Engineer: A tyrosine lies on a strand of our target, small ribosomal subunit protein bS16, at a site that mixes oily side chains with basic ones. A 94-residue minibinder faces it.

Target: MVVIRLARHGRKNFPFYKIVVSDSRFSVKKRFIERIGFFNPFSLVKEKKFNINIDRFQYWINKGAKPSDRTRNLISKFNSIDT

Starting binder: GPYYEAYKEFAKYKDDKALLKKLLEVAQKIYNEAKKEGKATKKMLDLVKAMKKVVDKKVKSASISFYLEMVLDSKSLEEFLDNLMSLIKLIKQQ

A model of the two together, with the target as the first chain:
């Protein structure tokens, strides 16, 4: 099954994440189909904290990829209009 | 219940920096207590839930909210402590 999920990188207690399209049977660190974004919670620069390629996200959703709950919630948090 | 009482206490803060300082103190206490007790108790999880509700309503930090979710979804003590330490360091950065 093709999934869109967060791949953890970085140091212990200071991770950053790649938003990747991958097969759910394999480790996201070793095998992924495409990187479509990132989330760096420790970035001090707003533009370097979160990004997702919306066109690639929608393409994979249309192909039946399933975003993880955590990925979906993260995207929702950064797309909030009332802040 | 401890969730409601914790939420009421956090909700009293009008200044985000003062609130974050209080949340940092609570997160550090939870970390130390969970490490000493060898488990994450329901009381600890209720406190984290209250922290998340306040952050989502008042601070609106996506990064802090993300780590509060990670703490609540932890499947082991090791994961709980790791996520909680990441939360602590993130709050200190603010």
């Amino acid at each position: 099954m093709v999934v869109i999920r967060l791949a953890r990188h970085g140091r212990k207690n200071f991770p950053f994440y790649k938003i990747v399209v991958s097969d759910s049977r394999f480790s996201v660190k070793k095998r992924f189909i495409e990187r479509i974004g990132f989330f760096n919670p420790f970035s001090l620069v707003k533009e370097k904290k979160f990004n997702i390629n919306i066109d690639r996200f929608q393409y994979w959703i249309n192909k039946g990829a399933k975003p993880s709950d955590r990925t979906r919630n993260l995207i929702s948090k950064f797309n909030s209009i009332d802040t | 219940g401890p969730y409601y009482e914790a939420y009421k206490e956090f909700a009293k803060y009008k200044d985000d920096k003062a609130l974050l300082k209080k949340l940092l103190e609570v997160a550090q206490k939870i970390y130390n207590e969970a490490k000493k007790e060898g488990k994450a108790t329901k009381k600890m999880l209720d406190l984290v839930k209250a922290m998340k509700k306040v952050v989502d309503k008042k601070v609106k930090s996506a990064s802090i909210s993300f780590y509060l979710e990670m703490v609540l979804d932890s499947k082991s003590l090791e994961e709980f402590l790791d996520n909680l330490m990441s939360l602590i360091k993130l709050i200190k950065q603010q």

Analyst: The binder meets it with helices 4 and 5. Every structure and outcome here is a computer prediction, not a measurement. Each mutant is compared with the parent, the best design so far.

Engineer: What happens with the binder's Met70 to Glu in helix 4, plus Glu78 to Asp in helix 5?

Analyst: The mutant is expected to be a much weaker binder. Met70 rests against the target's Arg70, while Glu78 has no lasting contact. An acid might seem to suit arginine, but no reliable pose emerges, and neither replacement can be blamed alone.

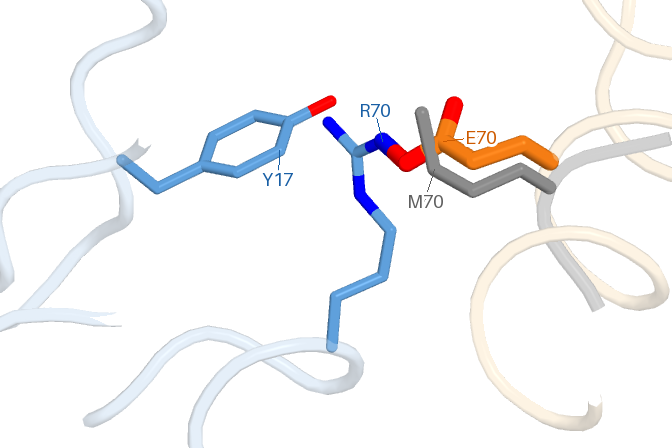
Met70 to Glu near the target's Tyr17 and Arg70, with the old side chain gray, the new one orange and target residues blue. The close-ups each come from a single predicted structure, whose polar contacts are dashed; a bond that most other predictions lack is treated as absent in the text.

Engineer: And Lys60 to Leu in a loop, with Tyr67 to Phe in helix 4?

Analyst: This ranks higher and becomes the parent. Lys60 only grazes the target, and leucine makes no steady contact. Phe67 gives up the hydrogen bond to the target's Tyr17, keeps Pro15 and Pro41, and adds Phe39. That oily patch may suit a ring without a hydroxyl, though either replacement could be responsible.

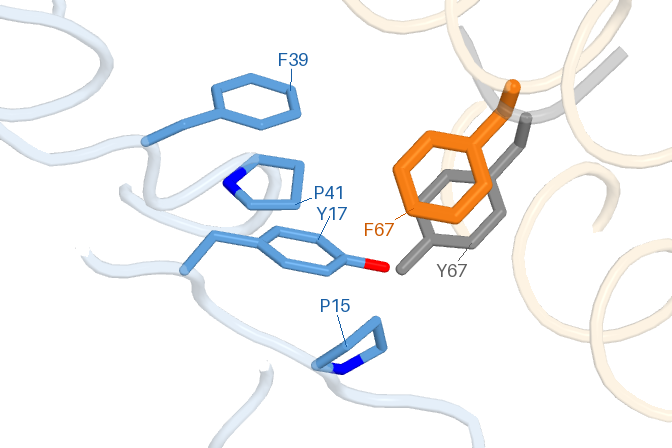
Tyr67 to Phe among the target's Pro15, Tyr17, Phe39 and Pro41.

Engineer: What about Phe66 to Tyr, also in helix 4?

Analyst: It is predicted to be severely damaging. Phe66 nestles against the target's Leu6, Phe39, Leu74 and Lys77, and with tyrosine the model finds no convincing complex. This largely nonpolar pocket probably lacks room or a partner for the hydroxyl.

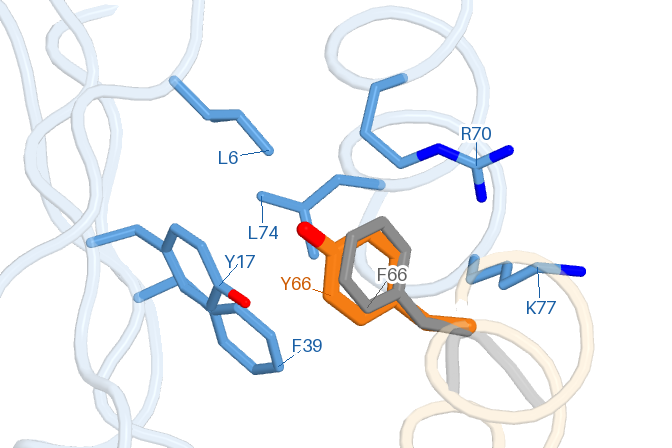
Phe66 to Tyr, laid onto the parent's pose, with the target's Leu6, Tyr17, Phe39, Arg70, Leu74 and Lys77.

Engineer: Suppose Met70 goes to Ala, and Leu90 in helix 5 to Phe?

Analyst: That ranks lower. Position 70 brushes the target's Arg70 either way but loses a light touch on Tyr17. Phe90 covers the target's Pro41 and Phe42, as leucine does. The binder's Ala62 and Ser65 come away from the target's Lys77, suggesting that helix 4 shifts.

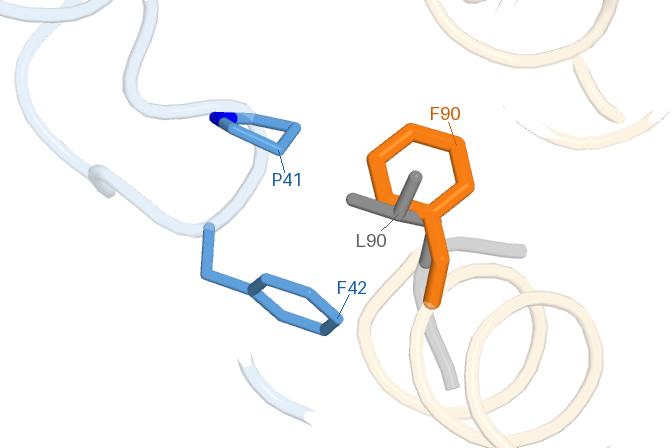
Leu90 to Phe beside the target's Pro41 and Phe42.

Engineer: How about Ala62 to Pro and Phe67 to Ile, both in helix 4?

Analyst: The pair is predicted to improve binding, and both are carried forward. Proline keeps alanine's contacts with the target's Lys77 and Phe78. Ile67 only skims the target's Tyr17 and Pro41, where phenylalanine packed more fully, while the binder's Ser63 gains Pro41 and Met70 settles on Tyr17. The contacts don't clearly explain the gain.

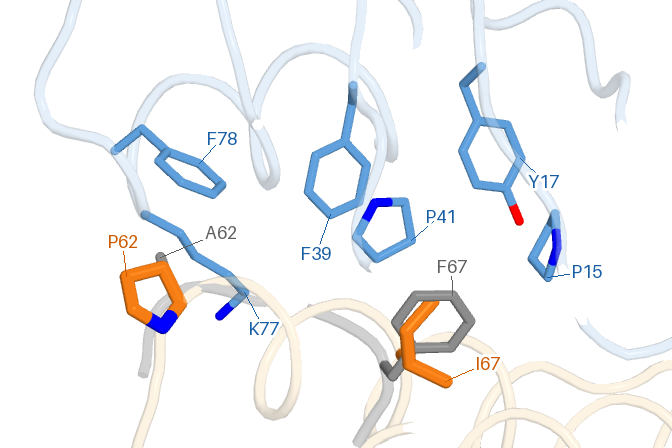
Phe67 to Ile and Ala62 to Pro, with the target's Pro15, Tyr17, Phe39, Pro41, Lys77 and Phe78.

Engineer: What of Phe66 to Leu with Leu90 to Ile?

Analyst: A far weaker binder is expected, with no dependable pose. Leucine may underfill the pocket around the target's Leu6, Phe39 and Leu74, and isoleucine may fit Pro41 and Phe42 poorly. Their effects can't be separated here.

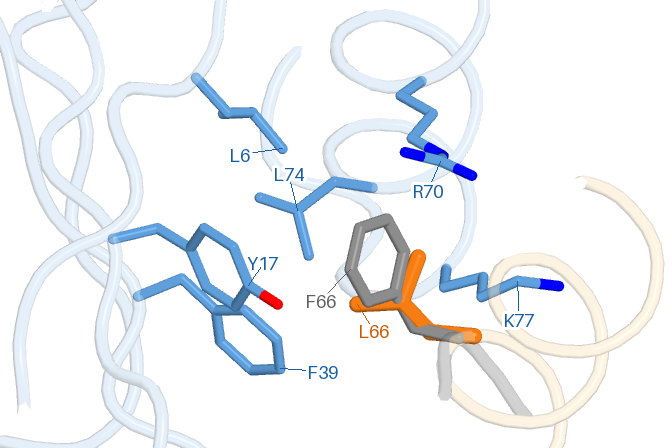
Phe66 to Leu, laid onto the parent's pose, with the target's Leu6, Tyr17, Phe39, Arg70, Leu74 and Lys77.

Engineer: And Pro62 to Val with Glu69 to Leu, along helix 4?

Analyst: These are predicted to impair binding greatly. In the parent, Pro62 leans on the target's Lys77 and Phe78, and Glu69 forms a salt bridge with Lys77 and a hydrogen bond with Asn73. Leucine can make neither bond, which may contribute, but the mutant's placement is too uncertain to inspect.

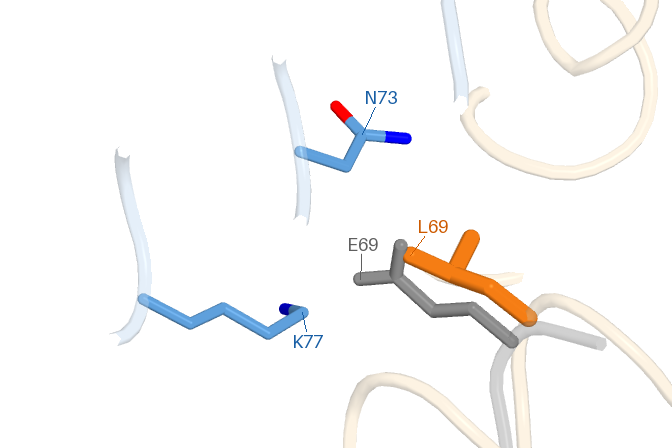
Glu69 to Leu, laid onto the parent's pose, near the target's Asn73 and Lys77.

Engineer: What does Leu90 to Ala do alone?

Analyst: It ranks far lower. Leucine spans the target's Pro41 and Phe42, and with alanine no trustworthy pose remains. A methyl group is probably too short to cover that hydrophobic loop.

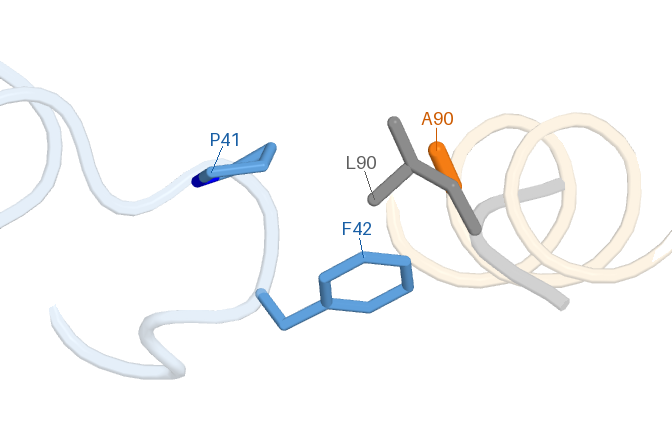
Leu90 to Ala opposite the target's Pro41 and Phe42.

Engineer: Take Met70 to Phe with Asp73 to Tyr, both in helix 4.

Analyst: Together they are predicted to be very damaging. Met70 lies on the target's Tyr17 and Arg70, and Asp73 just reaches that arginine. The rings might crowd this spot, though without a credible complex that is a guess.

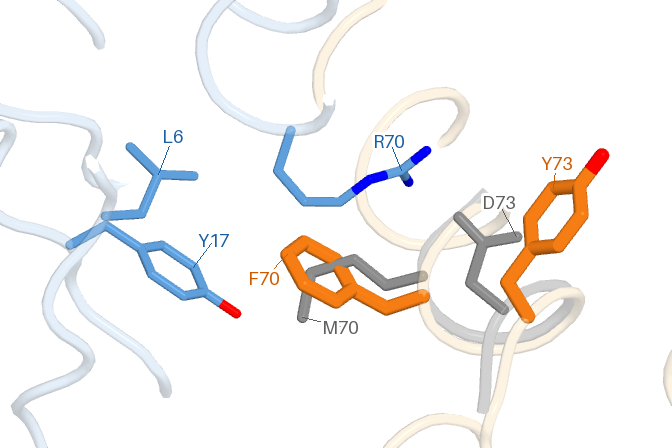
Met70 to Phe and Asp73 to Tyr, with the target's Leu6, Tyr17 and Arg70.

Engineer: How does Ser63 to Gln in helix 4 fare with Leu90 to Tyr?

Analyst: The mutant ranks much lower. Ser63 tucks against the target's Phe39 and Pro41, with Leu90 on Pro41 and Phe42. Both replacements add bulk around the same proline, possibly too much, and the binder finds no clear seat.

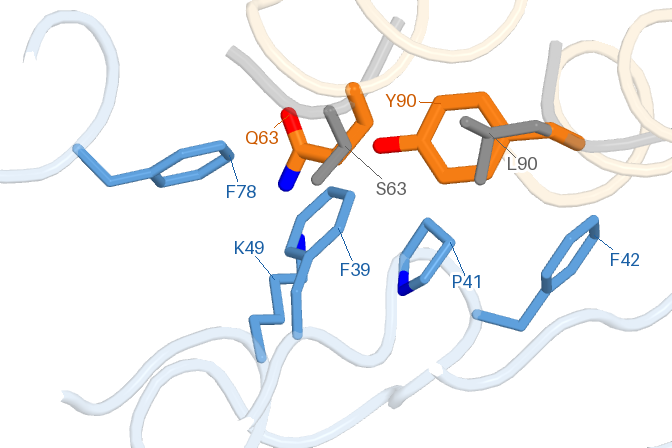
Ser63 to Gln and Leu90 to Tyr, with the target's Phe39, Pro41, Phe42, Lys49 and Phe78.

Engineer: And Leu90 to Val?

Analyst: Expect a weaker binder, though the predicted loss is milder than with alanine. Valine holds the target's Phe42 but no longer reaches Pro41. Leucine, valine and alanine fall in order of size, suggesting that reach matters here.

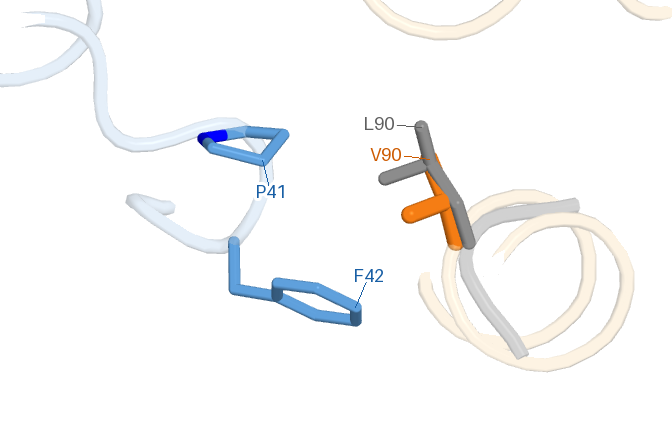
Leu90 to Val next to the target's Pro41 and Phe42.

Engineer: What about Glu69 to Phe?

Analyst: It is predicted to impair binding sharply. The ring lies against the target's Arg70, giving up the salt bridge to Lys77 and the hydrogen bond to Asn73. Packing apparently can't replace those polar links, which also fits the mutant with leucine here.

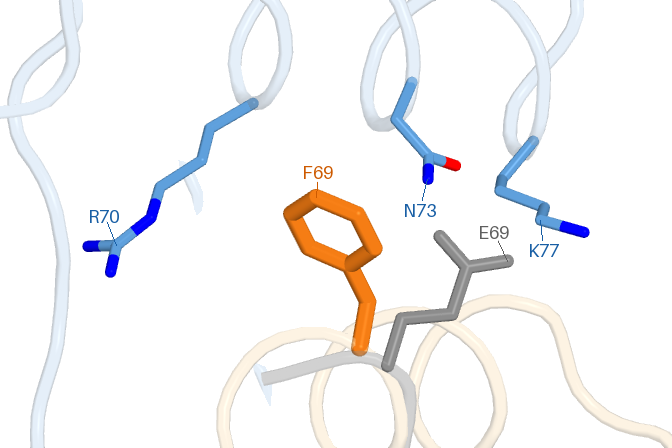
Glu69 to Phe among the target's Arg70, Asn73 and Lys77.

Engineer: Then Ser63 to Leu?

Analyst: That ranks far below the parent. Serine fits close to the target's Phe39 and Pro41, whereas leucine yields no believable pose. Since the glutamine mutant fares similarly, size seems a likelier problem than polarity.

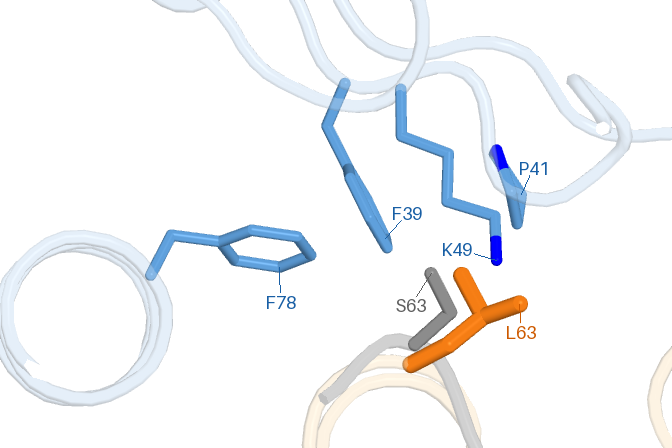
Ser63 to Leu with the target's Phe39, Pro41, Lys49 and Phe78.

Engineer: Consider Met70 to Asp, with Asp82 to Leu in helix 5.

Analyst: This is expected to be a much weaker binder. Asp70 trades packing for a hydrogen bond to the target's Tyr17 and a salt bridge to Arg70. Leu82 touches the target's Lys12, losing the backbone hydrogen bond that Asp82 makes with Asn13. The new bonds may not repay the cost of shedding water, or the loss at 82 may dominate.

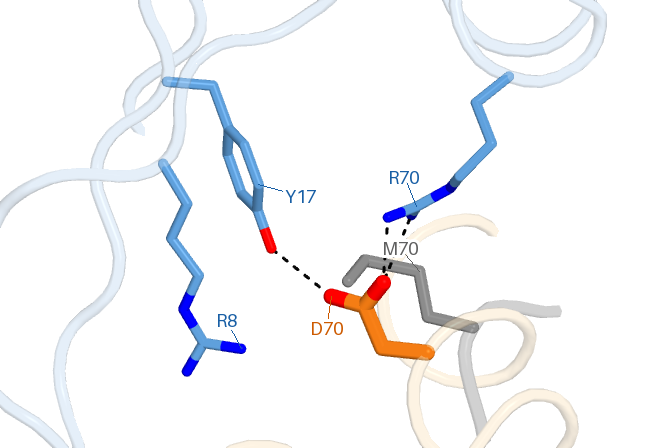
Met70 to Asp near the target's Arg8, Tyr17 and Arg70.

Engineer: And Lys43 to Glu in helix 3, with Met70 to Gln?

Analyst: The pair is predicted to be tolerated, ranking about level, so the parent stays. Glu43 turns a like-charge encounter with the target's Lys12 into a salt bridge. Gln70 packs against and hydrogen-bonds to the target's Arg70 but leaves Tyr17, and the binder's Glu69 loses its bond to the target's Asn73. Gains and losses may cancel.

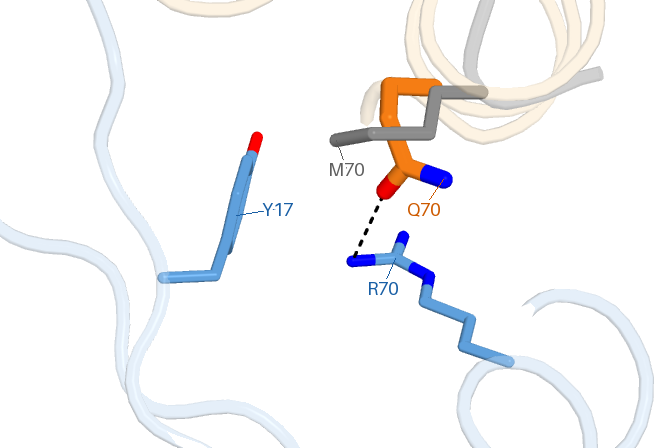
Met70 to Gln beside the target's Tyr17 and Arg70.

Engineer: What does Ile67 to Met do?

Analyst: It is predicted to be highly advantageous, and this mutant becomes the parent. Isoleucine hardly meets the target's Tyr17 and Pro41, while methionine packs against Pro15. The binder's Ser63 gains a hydrogen bond to the target's Lys49, and Asp82 bonds with the target's Arg8 and the backbone of Asn13. Tyrosine and phenylalanine also reach Pro15, so the benefit may come from a flexible chain that gets there while letting both helices settle.

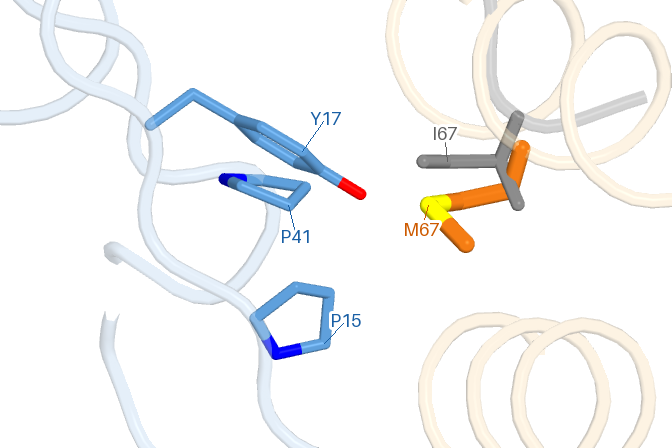
Ile67 to Met with the target's Pro15, Tyr17 and Pro41.

Engineer: How about the binder's Lys49 to Arg in helix 3, with Ser65 to Phe in helix 4?

Analyst: The mutant ranks far lower. Position 49 makes no steady contact either way. Ser65 sits against the target's Lys77, but Phe65 lands on Phe16, elsewhere on the target. The binder's Met67 loses Pro15 and Asp82 loses its bridge to Arg8, suggesting that the whole binder is displaced.

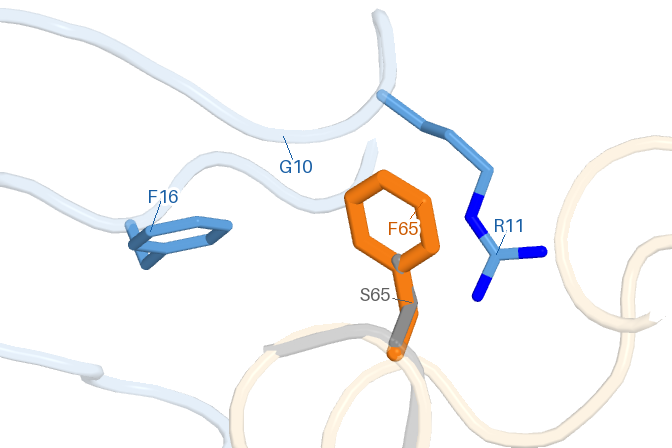
Ser65 to Phe, with the parent laid onto the mutant's pose, near the target's Gly10, Arg11 and Phe16.

Engineer: Which design comes out best overall?

Analyst: The one carrying Lys60 to Leu, Ala62 to Pro and Tyr67 to Met. It is expected to be a much stronger binder than the start, and its interface is modelled with confidence.

Final binder: GPYYEAYKEFAKYKDDKALLKKLLEVAQKIYNEAKKEGKATKKMLDLVKAMKKVVDKKVLSPSISFMLEMVLDSKSLEEFLDNLMSLIKLIKQQ

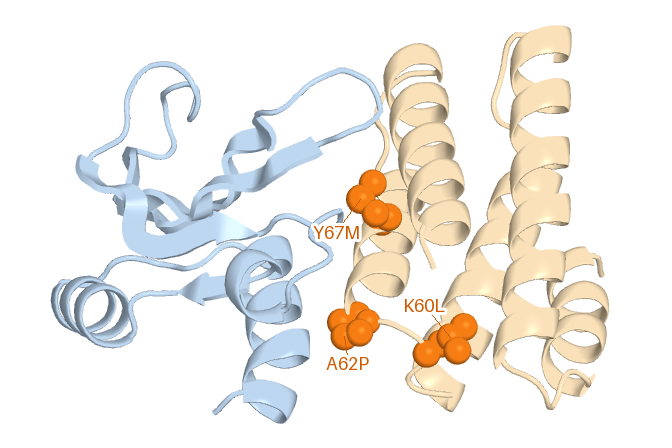
The final complex, with the target pale blue, the binder pale orange and side chains that differ from the start as orange spheres.

Engineer: So what does this target want from a binder?

Analyst: The predictions favor hydrophobic anchors edged with acids. On helix 4, that means phenylalanine at 66 in the pocket of the target's Leu6, Phe39 and Leu74, methionine at 67 on Pro15, and glutamate at 69 facing Lys77. Small side chains suit 63 and probably 65, and proline fits at 62. Methionine at 70 and aspartate at 73 meet the target's Arg70, though neither is replaced alone.

On helix 5, they favor leucine at 90, long enough to cover the target's Pro41 and Phe42. The binder's Asp82 pairs with the target's Arg8 and Asn13, while Met85, Ser86, Lys89 and Gln93 line the target's loops around Asn13 and Phe42.

They argue against a hydroxyl at 66, bulk at 63, an oily side chain at 69 and a shorter one at 90. Acids at 70 appear only in paired mutants that rank far lower, so a new salt bridge is no guarantee of better predicted binding.